# Ranking nanobody variants against the Copine-A C2 domain

The target, the C2 domain of Copine-A from Dictyostelium discoideum: KSGKHAGSMTVIAEEIKNTLQTIKFNLIGKKFDKKDLFGAGCDPYLIISRKVPSTNTFVKIYESQVQKGTLNPVFSGIEMKLEELCGGDMQREIKFEFYDWDRIGKHDYIGEFHTNAQELLQPNQAFNVIN

The starting binder, a 124-residue nanobody: EVQLVESGGGVVQPGGSLRLSCAASGFTFSDYDMYWYRQAAGIERELIASIDDDGDTSYVDSVKGRFTISRDNSENTMYLQMNSLRAEDTGLYYCAALIFDDEDMILANPELYWGQGTLVTVSS

Folding the sequences together gives this model.
Amino acid sequence: KSGKHAGSMTVIAEEIKNTLQTIKFNLIGKKFDKKDLFGAGCDPYLIISRKVPSTNTFVKIYESQVQKGTLNPVFSGIEMKLEELCGGDMQREIKFEFYDWDRIGKHDYIGEFHTNAQELLQPNQAFNVIN
Amino acid sequence: EVQLVESGGGVVQPGGSLRLSCAASGFTFSDYDMYWYRQAAGIERELIASIDDDGDTSYVDSVKGRFTISRDNSENTMYLQMNSLRAEDTGLYYCAALIFDDEDMILANPELYWGQGTLVTVSS
């Protein structure tokens, strides 16, 4: 006969481990609309924000390096705690905003998409960037 | 069947040069973006250079000015010219292809097509 007596402790430990889990994902941009990126070449960067339910606003959680001179940016090895990405809620709305960096400080908005951790962390996902 | 075959790896002294090739077949090479990745021992593969179907290139800072990515669409071949090689450039070099037709998209965790890799060793 099996002597399974620590089931509830096991579940609690697994929940704690999952919220402390470090996650990693990658993004590749595919030819952003030329009219939004024209001129001296695009210098895109990415801002990721998580929705705060109590205020219905977004808080910035990540900002990428600027990728100078590309229409096809690669944001590799984005790494953070799962709690930081979604606040313990895999359905939490997450906003990905893309900007064209400008040395004079006024950065052009390229576009954005919204997702959640459950969707984002699946392999081979594609998101329309909406301006 | 998509196939990517790297060649040109070898042993070279610091400050030397190598030219890598990636021969592609099984898809319309000229339509798609191509990449070079490298993998040092104990580290995950990292992107080092990219070239899109229009020939626009991008490089990570550690190789910019030393490495040049190029493509010859008539020969279905991508190249990586590596100059001023350093010990930290040692690793397996992989070519990769992104076969994806839509534009104005962000791809999360895309499944790239990969070659088998070619070894570059920079040592005295």

The site centers on two target segments, Lys24 to Phe32 and Leu120 to Val129. The nanobody's third complementarity-determining region (CDR3) forms backbone hydrogen bonds with both, while aspartates in CDR1 and CDR2 pair with the target's Lys30 and Lys31. Numbering is sequential along each chain and follows no antibody scheme.

All structures and outcomes here come from computation, and none has been measured. Each variant is made from the current lead, initially the starting binder, and its swaps are kept only if it outranks that lead.

1. N109P, in CDR3, is predicted to be strongly deleterious. Asn109 rests against the target's Phe25 and Pro123 and hydrogen-bonds to the backbone of Asn26, Leu120, Gln122 and Asn124. Proline has neither a backbone NH nor a side-chain amide, which probably explains why the variant cannot be placed reliably on the target.

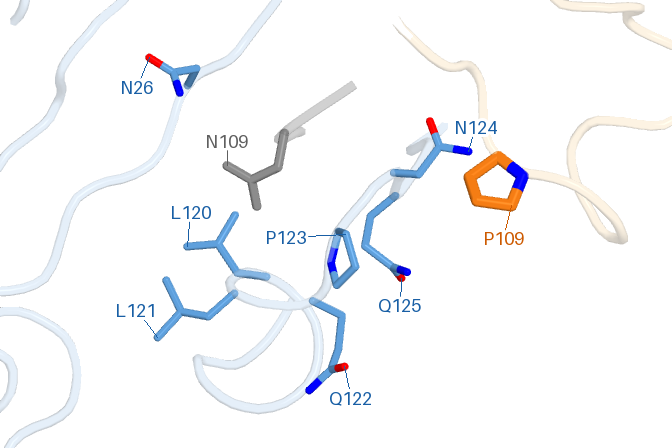
N109P laid onto the lead's pose, with the old side chain gray, the new one orange and target residues, including Asn26 and Asn124, blue. Here and below, any dashes link polar atoms that lie close in one sampled model; the text goes by what most predictions agree on, which may be fewer bonds.

2. The CDR3 swap L107V is predicted to be neutral. Valine keeps the backbone hydrogen bond to the target's Ile28 and packs against Asn124 instead of Ala126, while the binder's Glu111 gains contact with target Pro123. A smaller nonpolar side chain appears sufficient here.

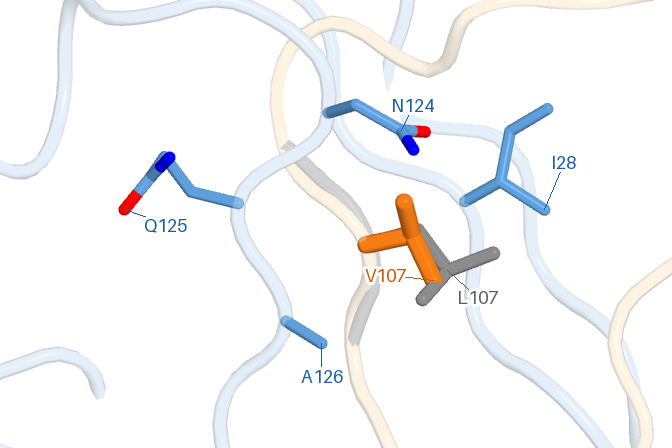
L107V beside target Ile28, Asn124, Gln125 and Ala126.

3. At the same position, L107E is predicted to be highly deleterious. Where leucine engages the target's Ile28 and Ala126, glutamate yields no dependable model of the complex. Since valine is tolerated, the likely problem is a charge among nonpolar neighbors.

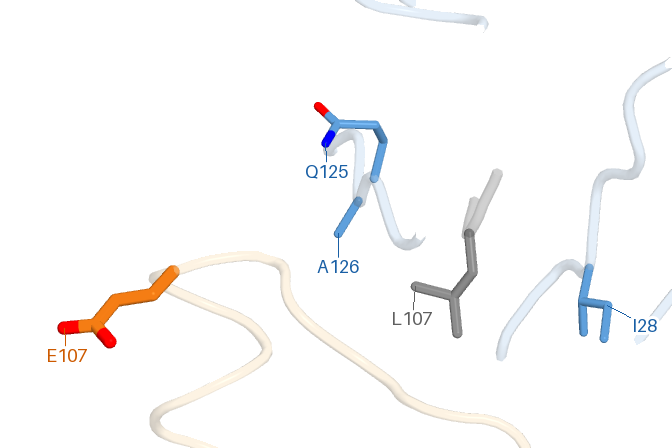
L107E superimposed on the lead's pose, near target Ile28 and Ala126.

4. A large deleterious effect is predicted for E111Y, late in CDR3. Glu111 lies against the target's Asn124 and bonds to it through its own backbone; with tyrosine, the binding mode becomes uncertain. An aromatic ring may fit poorly at this polar spot.

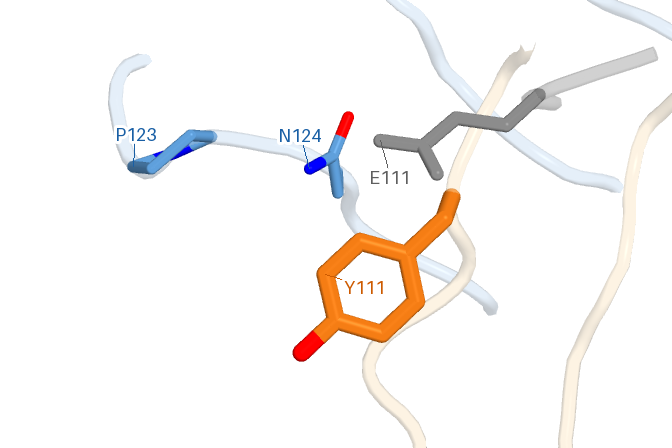
E111Y with target Pro123 and Asn124.

5. S58D/F100R, spanning CDR2 and CDR3, is predicted to be neutral. Ser58 only grazes the target's Thr70, whereas aspartate packs and hydrogen-bonds there. Arg100 trades phenylalanine's contact with target Ala126 for a hydrogen bond to Asn124. Losses elsewhere may offset these gains: binder Glu103 stops packing against target Lys31, and binder Asp104 loses its backbone bond to target Val129.

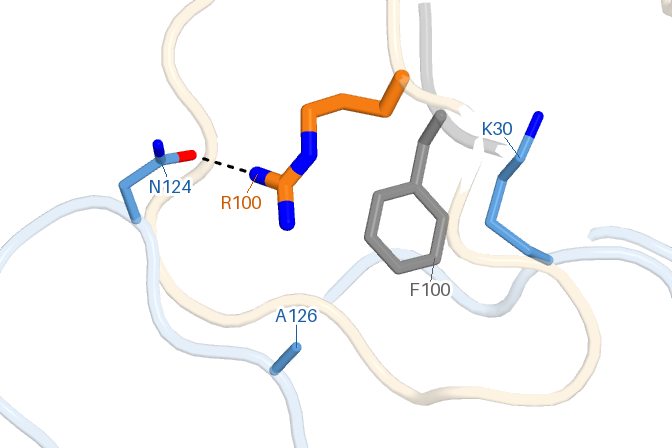
F100R among target Lys30, Asn124 and Ala126.

6. For I106Y, in mid-CDR3, the prediction is strongly deleterious. Ile106 occupies a hydrophobic pocket lined by the target's Leu27, Phe32, Phe98, Phe113 and Val129. Tyrosine is probably too large and polar for that space, and no trustworthy bound structure emerges.

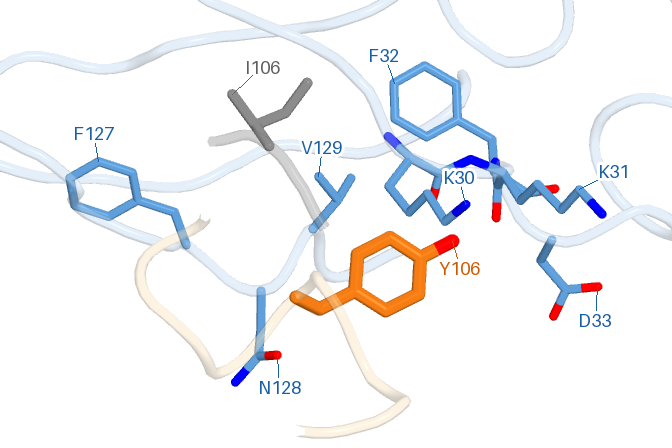
I106Y overlaid on the lead's pose, with target residues including Phe32, Phe127 and Val129.

7. Y35V, in CDR1, is predicted to be severely deleterious. Tyr35 makes only glancing contact with the target's Ile28 and Val74, yet valine leaves the nanobody's placement in doubt. The contacts do not explain this; the ring may support the binder's own structure.

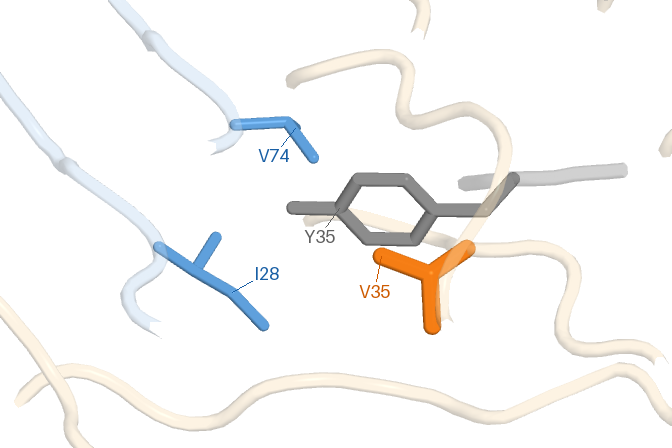
Y35V near target Ile28 and Val74.

8. Together, the CDR3 swaps F100I/E111H are predicted to be highly deleterious. The original residues touch the target's Ala126 and Asn124, respectively, and the variant has no well-defined docking. The result resembles that of E111Y, but the isoleucine could also contribute.

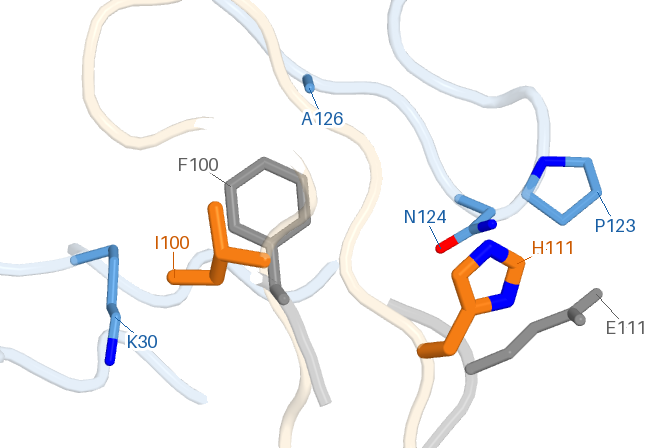
F100I/E111H placed on the lead's pose, with target Lys30, Pro123, Asn124 and Ala126.

9. D53K/L107P, in CDR2 and CDR3, is predicted to be strongly deleterious. Lysine puts a like charge where Asp53 forms a salt bridge with target Lys31, and proline may disrupt the backbone pairing of Leu107 with target Ile28. Either could account for the absence of a convincing modelled complex.

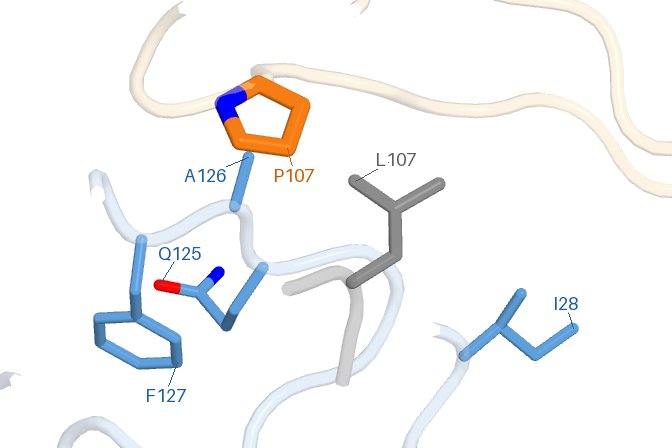
L107P laid onto the lead's pose, beside target Ile28, Ala126 and Phe127.

10. The predicted effect of A108K, in CDR3, is severely deleterious. Ala108 sits against the target's Phe127 while its backbone pairs with Asn124 and Gln125. Such a close approach probably leaves no room for a long, charged side chain, and the variant's position on the target is unresolved.

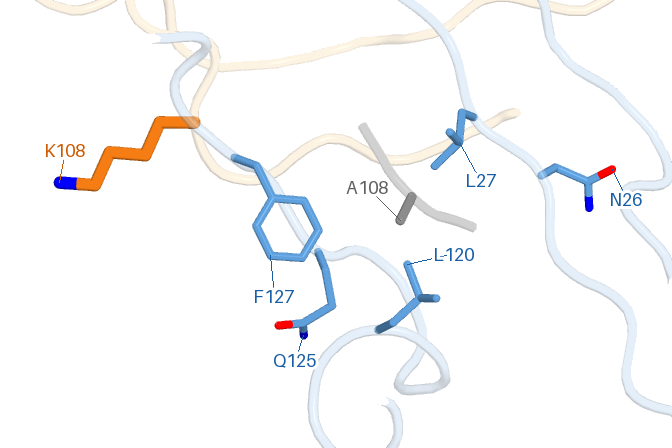
A108K superimposed on the lead's pose, near target Leu27, Leu120, Gln125 and Phe127.

11. E103D/D104N, at adjacent CDR3 positions, is predicted to be beneficial and becomes the current lead. Asp103 preserves the packing against target Lys31 and adds a salt bridge to Lys34. Asn104 retains backbone bonds with target Lys30 and Val129, and its amide, a donor that aspartate lacks, also bonds to the Val129 backbone. Binder Leu98 gains contact with target Lys30. Either swap, or both, may supply the benefit.

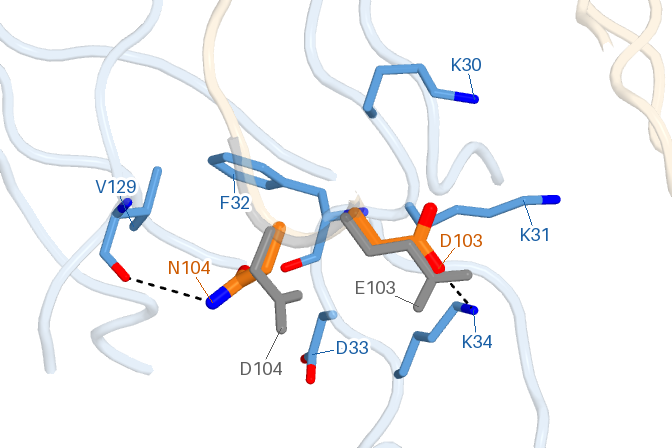
E103D/D104N with target Lys30 through Lys34 and Val129.

12. I106V, in CDR3, is predicted to be beneficial, and the lead takes it up. Valine no longer reaches the target's Val129 but keeps Leu27, Phe32, Phe98, Phe113 and the backbone bond to Phe127. Elsewhere, binder Asp33 replaces Leu98 in packing against target Lys30, and binder Asp52 loses a salt bridge to target Lys31. Read alongside I106Y, this suggests that a compact side chain seats more easily in the pocket.

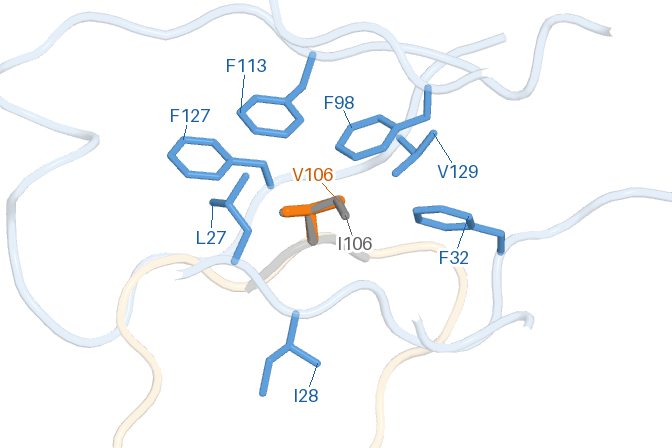
I106V among target residues including Leu27, Phe32, Phe98 and Phe113.

13. S58H/I99R, in CDR2 and CDR3, has a beneficial predicted effect and becomes the current lead. Histidine settles against target Thr70, which serine merely brushes. Neither residue at position 99 contacts the target consistently, but the flanking Leu98 and Phe100 now meet target Ile28, while binder Phe100 and Met105 leave target Ala126. The gain may reflect histidine's packing, a shift in the loop, or both.

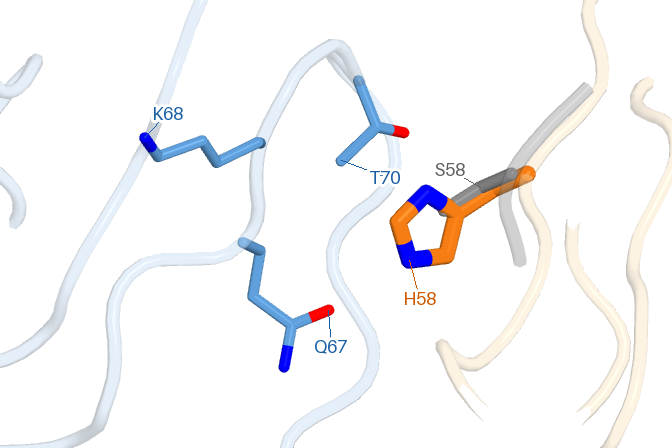
S58H beside target Gln67, Lys68 and Thr70.

14. D33E/P110H, in CDR1 and CDR3, is predicted to be highly deleterious. Glu33 preserves the packing and salt bridge with target Lys30. His110, however, gives up proline's contact with target Ile28 for Asn124 and Gln125, and its neighbors Asn109 and Glu111 lose packing against target Pro123 and Asn124, respectively. This points toward position 110, although neither swap is tested alone.

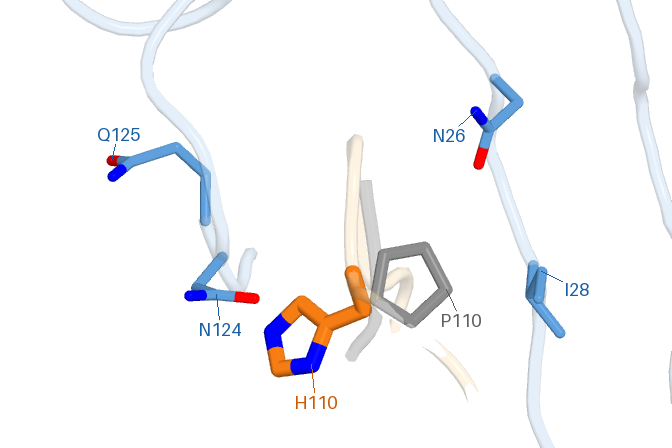
P110H with target Asn26, Ile28, Asn124 and Gln125.

15. For D54S/F100W, in CDR2 and CDR3, a large deleterious effect is predicted. Serine reduces Asp54's packing and salt bridge with target Lys31 to a hydrogen bond. Tryptophan covers target Ile28, Gly29 and Lys30, as Phe100 does in the current lead. The lost charge pair is a plausible cause, but the larger ring cannot be excluded.

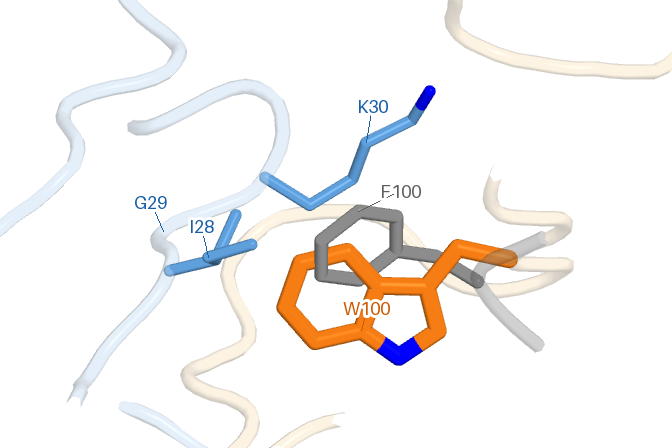
F100W beside target Ile28, Gly29 and Lys30.

16. The single CDR2 swap D54Y is predicted to be strongly deleterious. Tyrosine still touches target Lys31 but forms no salt bridge. Binder Met105 gains packing along target Ala126 to Asn128, while binder Phe100 loses target Ile28 and Gly29, and binder Asn109 loses target Phe25. Both replacements of Asp54 remove its charge, suggesting that the acid matters.

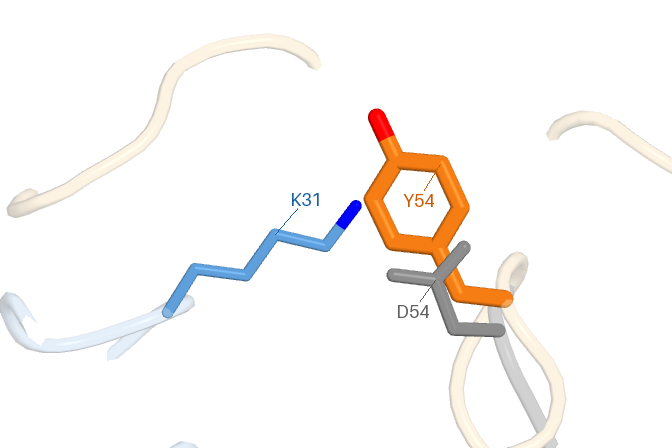
D54Y with target Lys31.

The best design is variant 13, which carries S58H/I99R/E103D/D104N/I106V and is predicted to be far better than the start, with a confidently modelled interface.

Its sequence: EVQLVESGGGVVQPGGSLRLSCAASGFTFSDYDMYWYRQAAGIERELIASIDDDGDTHYVDSVKGRFTISRDNSENTMYLQMNSLRAEDTGLYYCAALRFDDDNMVLANPELYWGQGTLVTVSS

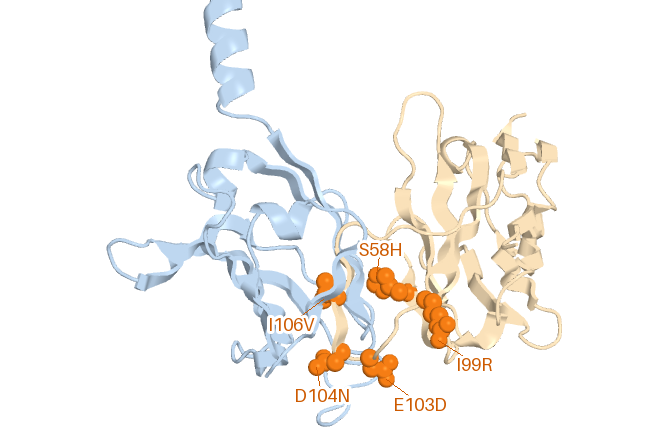
The final complex, with the target pale blue, the binder pale orange and side chains that differ from the start as orange spheres.

Against this target, the predictions favor a binder whose residues 104 to 109 pair with the target's backbone. Within that stretch they prefer a compact hydrophobe at 106, with valine ahead of isoleucine; leucine or valine at 107; alanine at 108; and asparagine at 109. Pro110, Glu111 and Tyr35 are best retained. Around this core, they favor acids at binder positions 33, 53 and 54 facing the target's Lys30 and Lys31, although only position 54 is probed alone. Asp103 with Asn104, and His58 with Arg99, are supported as pairs.

The predictions disfavor tyrosine at binder positions 54, 106 and 111, valine at 35, glutamate at 107, lysine at 108 and proline at 109. The site appears to want an undisturbed backbone pairing, modest nonpolar side chains at its center and negative charge opposite its lysines.